The binder covers a patch of the nicotinate dehydrogenase small FeS subunit where several loops meet short stretches of strand and helix. The surface mixes nonpolar side chains with polar groups and glycines, which leave the backbone accessible.

The target sequence is: MNKKIKFNLNGEETTLEVNPLRRLLDLLREDLKLISPKEGCGQGECGACSVILNGNLVNSCCIPVGNIEGAKVITIEGLIGTKEFNILKESFDEAGAVQCGFCTPGMIIASYALLTKNSKPNEDEIRSALSGNLCRCTGYDKIIDAVKIAVKKGENIW

The starting design, a helical minibinder of 73 residues, is: PPFREELKAQFRRNISRIVNSRHSIPRSLRLAIMLYEQFYLFAQKYFNERETREIKRFLERHYNRAVREIRAQ

Predicted structure:
Amino acid sequence: MNKKIKFNLNGEETTLEVNPLRRLLDLLREDLKLISPKEGCGQGECGACSVILNGNLVNSCCIPVGNIEGAKVITIEGLIGTKEFNILKESFDEAGAVQCGFCTPGMIIASYALLTKNSKPNEDEIRSALSGNLCRCTGYDKIIDAVKIAVKKGENIW
Amino acid sequence: PPFREELKAQFRRNISRIVNSRHSIPRSLRLAIMLYEQFYLFAQKYFNERETREIKRFLERHYNRAVREIRAQ
């Protein structure tokens, strides 16, 4: 029942033989040891499992691995060391938007997905982009402020 | 075969969790359609045309029921 699945992961070609109904989240965390996407709800509710698939923010807990054949997947591990990630990390710190750290990776990657598509989002666009990510530790207002700071810091980057 | 029954079981569990969640109606509807689309895409990749049509009817039946239940909340 395993199938050969070939895809681009964080800029590198990756090939695995796996059950194609395995969740993308489980492939990333257990088979590939990429642990930035977290299991929160397991049903697409909280966004803790967020990754980027072909440029779109998705809930990896809801995606069968068979669907990622030929796709490009980006996790936070693939963003470490980039100017974009450093700006987001600094901006979240500056806004006071980092509390427990469980929801923060999901919020950062959702912000990255937004800013790579819309370099100057208004507040409604920011709220819409983050609406799939739940965090009760940090107020959405502080996360919105962090995104606004990141827009300013990255004027030549986004 | 195991893929078909496994796919159906996974879809039923996931769609039921969306229906029983405390999401807003618009959010629950968005999650439901995303789930339907992912499972239909999977079926198109791994099953022949006849089996894909049967799976699609299964997915639609459960999706449509879920939408009605969500809107009644």

Every structure and binding effect here is predicted by computation, and none comes from an experiment. Each variant is built on the best design so far, called the baseline, and compared with it.

The first variant combines Q38F and Y46D in the binder's second helix. Q38 hydrogen bonds to target N67, while Y46 rests against target K3, P20 and G66. The pair is predicted to weaken binding greatly. No reliable binding arrangement emerges, so the cause is uncertain, though losing a hydrogen-bonding amide and trading a ring for a charge could both hurt.

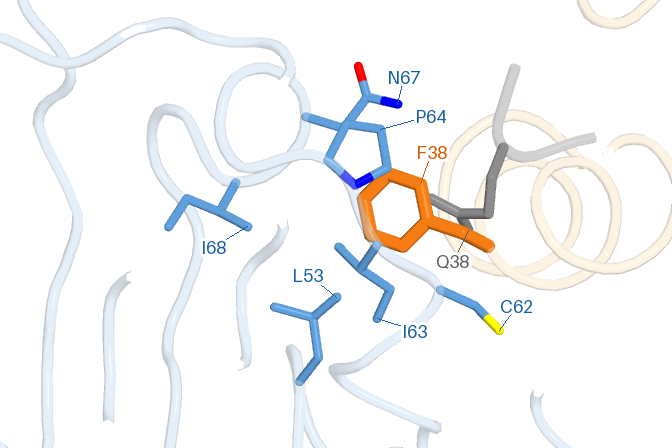
Q38F is shown near target I63 and N67, with the old side chain gray, the new one orange and target residues blue. Here and below, any dashes link polar atoms that lie close in one sampled model; the text counts only contacts that most of the models share.

In the first helix, Q10A shortens a glutamine that only grazes target L21. Predicted binding is about the same, and the baseline stays. Alanine makes no lasting contact, but there was probably little to lose.

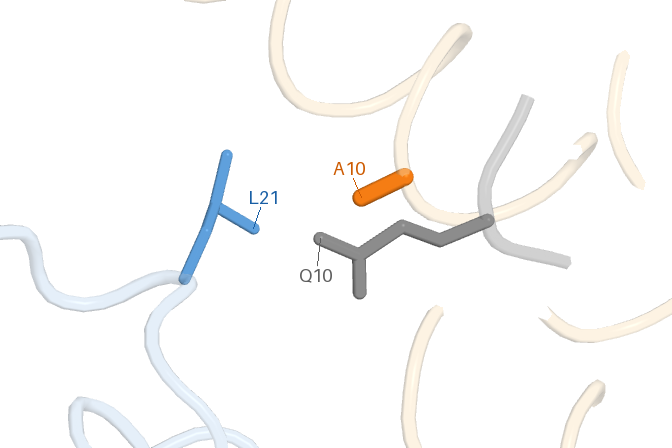
Q10A beside target L21.

F42N replaces a second-helix ring that lies against target P20, L21, P64 and G66, at a position with a backbone hydrogen bond to target N67. This variant is expected to be a much weaker binder. It cannot be placed on the target with confidence, plausibly because a small polar amide cannot cover that largely nonpolar surface.

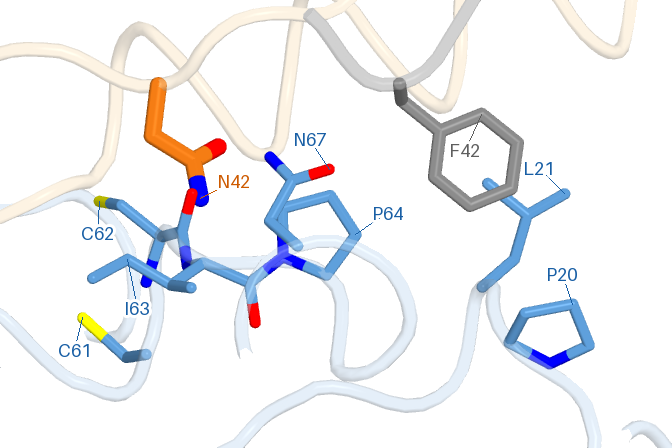
F42N, laid onto the earlier design's pose, near target P20, L21 and P64.

E6Q and R27M come together. E6, in the first helix, touches target L21. R27, in the loop between the first two helices, lies against target E45 and hydrogen bonds to the backbone of target E45 and S131. The pair is predicted to strengthen binding and becomes the baseline. Q6 only brushes target N19 and L21, and M27 stays against target E45 without the hydrogen bonds. Meanwhile, binder Q10 bonds to the backbone of target L21, and binder L31 reaches target Q43 and E45. A better fit of these neighbors may explain the gain, but neither replacement can be credited alone.

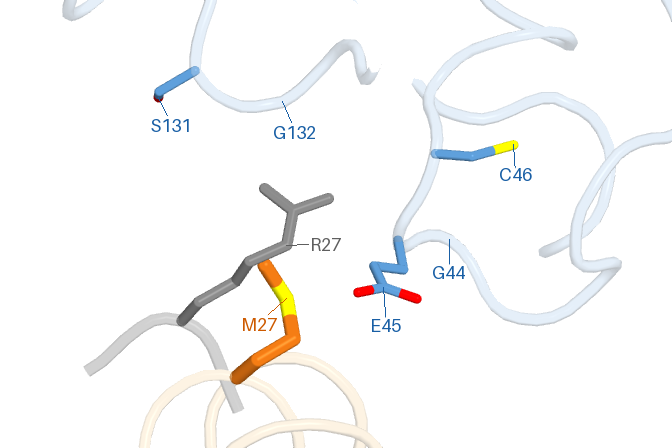
R27M near target E45 and S131.

Next are K8Y and K45R. K8, in the first helix, has no stable target contact, while K45, in the second, now touches target N67. The variant is superior by the score, and both replacements carry forward. Y8 also stays out of the interface, whereas R45 hydrogen bonds to the backbone of target G66 and lies against target E69. Arginine's broad, donor-rich tip may suit this exposed backbone, although an indirect effect of Y8 remains possible.

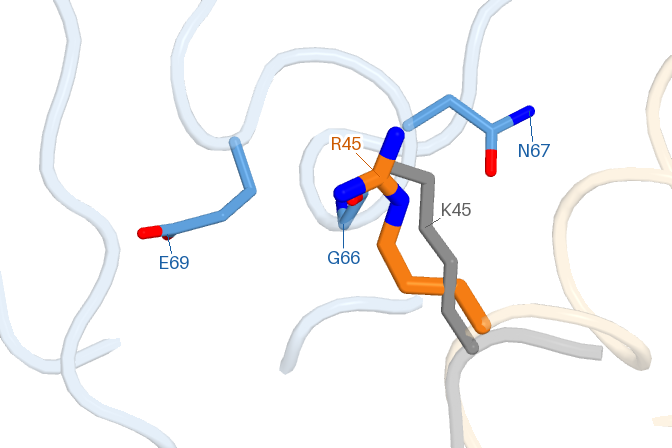
K45R beside target G66, N67 and E69.

R45K with Y46F alters that arginine and the adjacent tyrosine, which contacts target K3, P20 and G66. Together they are predicted to destabilize the complex. K45 touches only target N67, and F46 keeps target P20 and G66 but loses K3. The missing hydrogen bond, the reduced packing or both could be responsible.

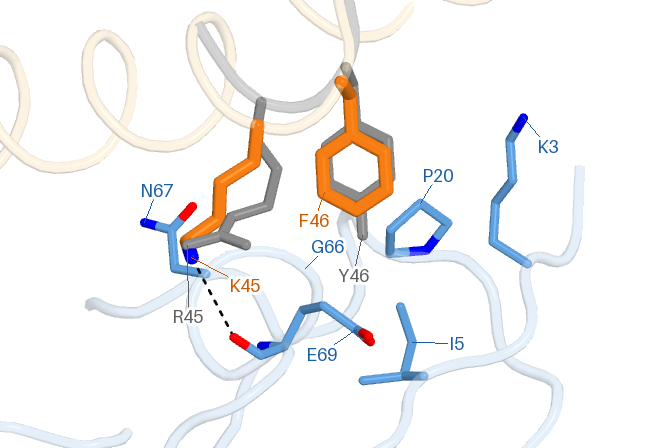
Y46F and R45K near target K3, P20, G66 and E69.

Q38T and F42E change the glutamine contacting target I63 and N67 and the ring covering the surface around target P20 and P64. Much weaker binding is predicted, and the modelled complex is too uncertain to show contacts. Burying glutamate on a nonpolar patch is likely costly, and threonine may lack glutamine's reach.

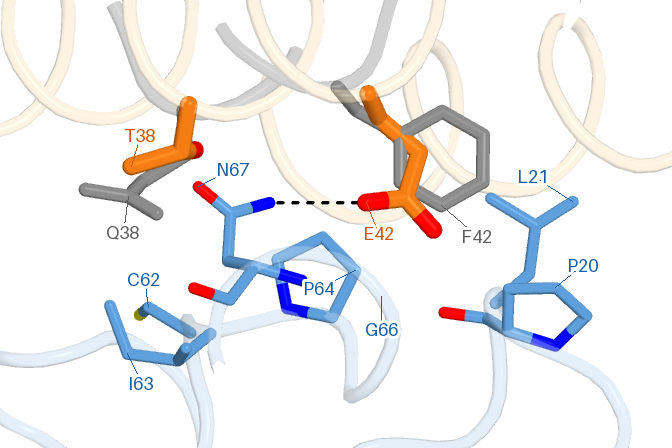
F42E and Q38T near target P20, I63, P64 and N67.

Q6E restores the starting glutamate where Q6, in the current baseline, hydrogen bonds to target N19. The replacement is predicted to stabilize the complex and is kept. E6 has no persistent target contact, but the binder shifts: its F11, I18 and M34 gain contacts with target L21, C62 and V58, respectively. Binder F3 leaves target P20 and L21, and binder Q10 loses its hydrogen bond. The new nonpolar packing may outweigh those losses, though the contacts do not explain why glutamate prompts the move.

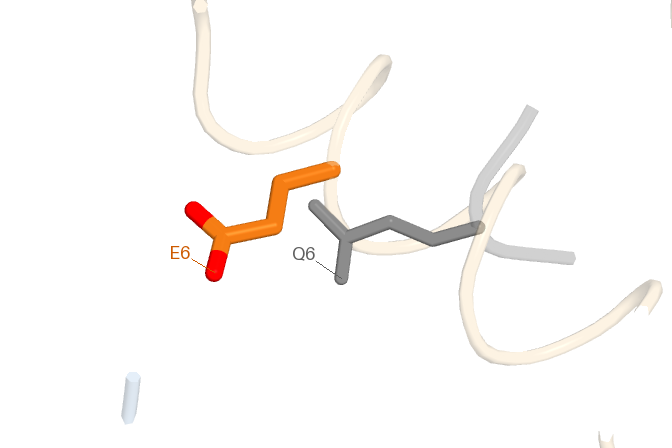
Q6E, with the old binder laid onto the new pose and no target residue close enough to draw.

Y46F, now on its own, removes the hydroxyl from a ring resting on target P20 and G66. The variant is about level by the score, so tyrosine stays. F46 keeps both contacts and adds target K3, suggesting that the ring matters more than its hydroxyl.

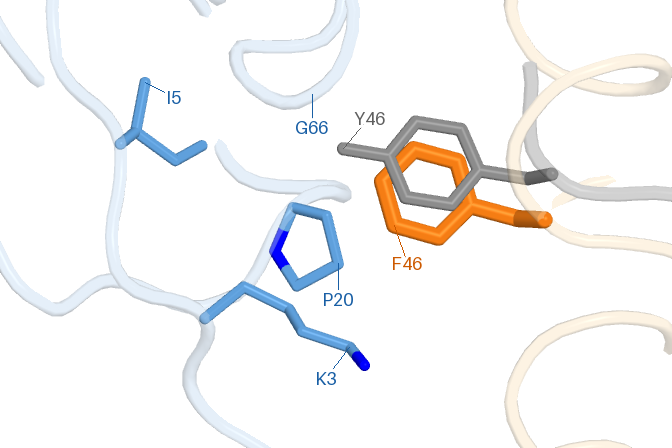
Y46F near target K3, P20 and G66.

L31K and F39D put charges into the second helix, where L31 sits against target G44 and F39 skims target C62 and P64. The result is expected to be a far weaker binder. K31 touches target E45, D39 has no regular partner, and binder I18 loses target C62. Any attraction between lysine and glutamate apparently fails to repay the loss of hydrophobic side chains.

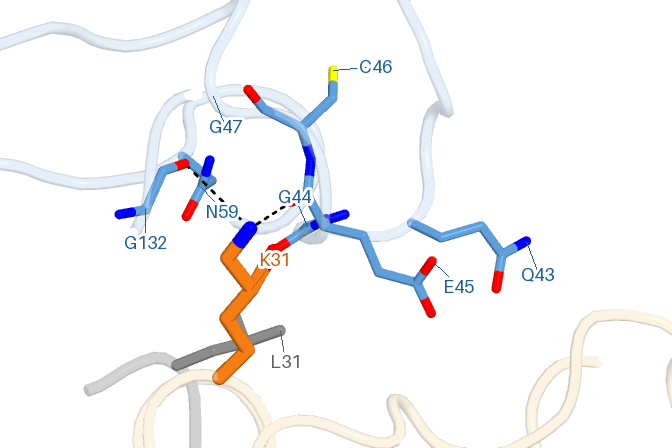
L31K near target Q43, G44 and E45.

Another variant pairs N14D with Q38N. N14, in the first helix, lightly touches target L21, while Q38 contacts target I63 and hydrogen bonds to target N67. It is far inferior by the score. D14 makes no lasting contact, and the N38 side chain bonds to the backbone of target C62 instead of to N67. The binder shifts, giving up the packing gained with Q6E. The shorter amide may pull it out of position, though the new charge could also contribute.

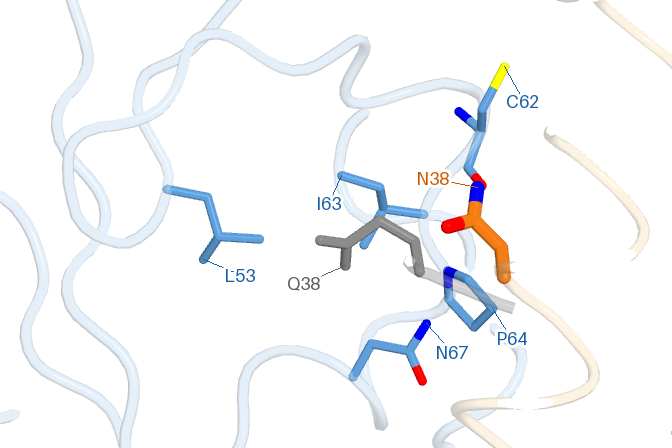
Q38N near target C62, I63 and N67.

M34L exchanges a second-helix methionine that spans target V58, N59 and I63. It is predicted to weaken binding sharply. L34 contacts target C62 instead, and binder I18 loses its contact there. Leucine is hydrophobic too, but its shorter, branched shape probably cannot follow methionine's path.

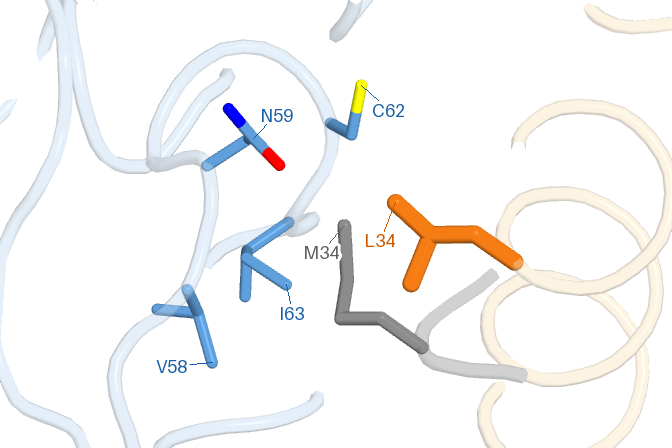
M34L among target V58, N59, C62 and I63.

H23K and M34I change that same methionine and a loop histidine that lies against target Q43 and E45, hydrogen bonding to both. This variant is expected to be a weaker binder. K23 holds no stable contact, and I34, like leucine, moves to target C62. Branching again seems a poor fit, and positive charge alone appears not to replace the histidine. The contacts do not explain why the penalty is smaller than for M34L.

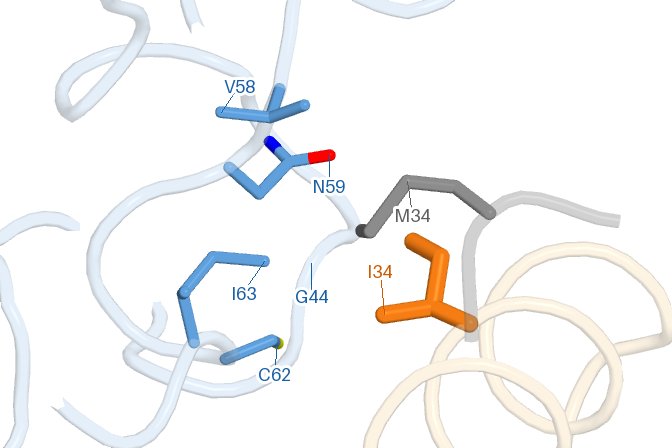
M34I near target V58, N59, C62 and I63.

F3I comes with Q38Y. F3, in the first helix, touches target M1 and K3, and Q38 meets target I63 and N67. The pair is predicted to destabilize the complex greatly. I3 retains only target M1. Y38 spreads over target L53, V58, I63 and N67 but lacks the side-chain hydrogen bond, while binder L41, F42 and R45 each lose an interaction with target N67. The bulky ring may disrupt this network despite its broader contact.

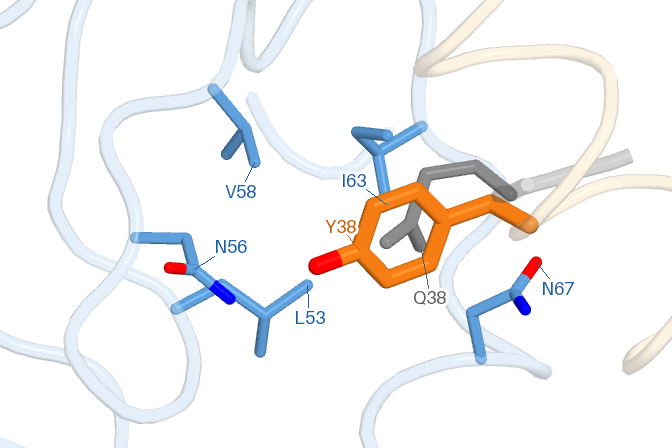
Q38Y near target L53, V58, I63 and N67.

H23I places a nonpolar side chain where the histidine bonds to target Q43 and E45. By the score, it is far inferior. I23 still touches target E45 but cannot make those hydrogen bonds, and binder Q10, F11 and I18 lose their packing. The histidine may therefore help position the first helix as well.

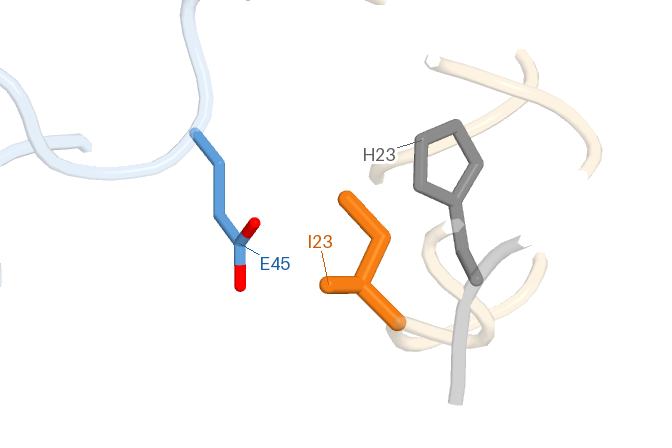
H23I beside target E45, with the old binder laid onto the new pose.

R4M and R45K replace two arginines. R4, in the first helix, has no regular target partner, while R45 now bonds to the backbone of target G66, N67 and E69. Predicted binding is essentially unchanged, and the baseline stands. The binder shifts, and K45 keeps the bond to target G66, so lysine seems adequate in this setting.

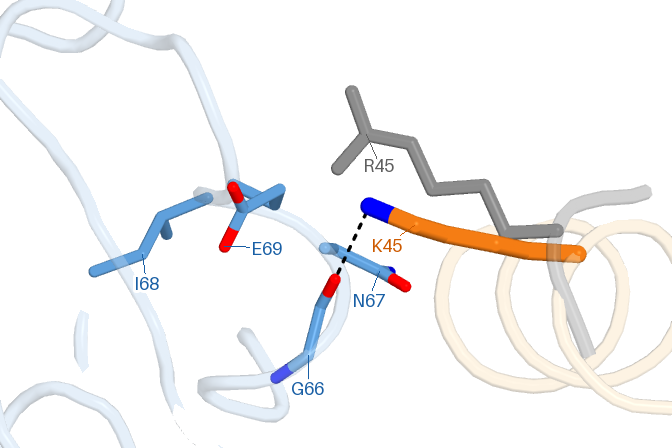
R45K near target G66, N67 and E69.

F3V swaps the ring touching target M1 and K3 for a small branched side chain. The complex is predicted to be about as stable, and the replacement is not kept. V3 contacts only target M1, suggesting that the ring's extra reach adds little.

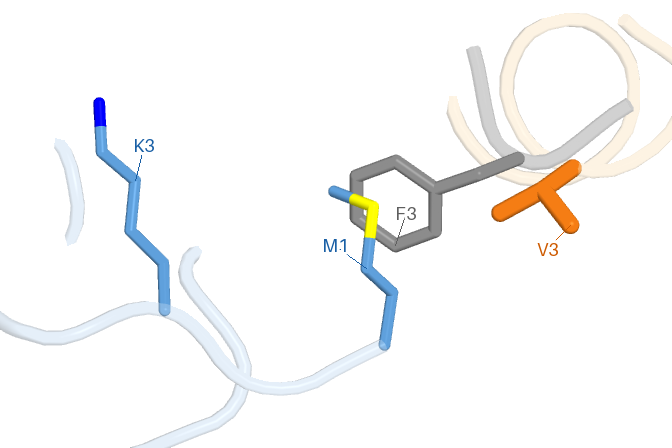
F3V beside target M1 and K3.

The best design overall is the baseline reached with Q6E. It differs from the start by K8Y, R27M and K45R, and is expected to be a much stronger binder.

Its sequence is: PPFREELYAQFRRNISRIVNSRHSIPMSLRLAIMLYEQFYLFAQRYFNERETREIKRFLERHYNRAVREIRAQ

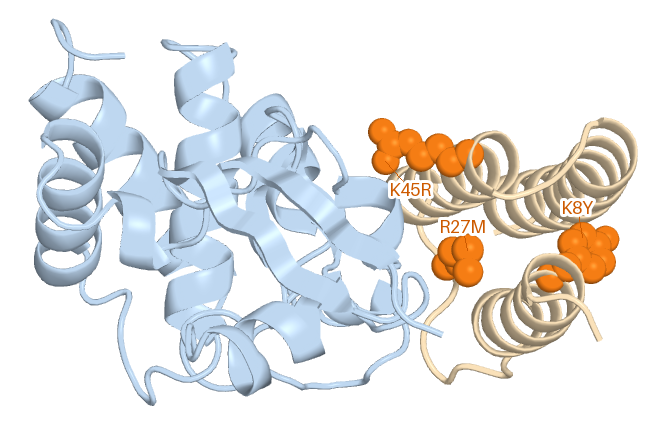
The whole final complex, with the target pale blue, the binder pale orange and side chains that differ from the start as orange spheres.

For this target, the predictions favor a second helix with an aromatic ring at binder position 42 over target P20, L21 and P64, and a flexible methionine at 34 reaching target V58, N59 and I63. In the binder's loop, they favor a hydrogen-bonding histidine at 23 facing target Q43 and E45. Single replacements support each of these choices. Paired replacements also point, less directly, to glutamine at 38 for target N67, hydrophobic residues at 31 and 39, and a ring at 46, where tyrosine and phenylalanine both serve.

Binder position 45 suits a long hydrogen-bond donor aimed at the backbone around target G66, with arginine's edge over lysine depending on context. Position 3 tolerates a smaller side chain, as does 10 in the starting design. The predictions argue against charges on the nonpolar contact face, branching at 34, a nonpolar residue at 23, and either shortening or enlarging the glutamine at 38.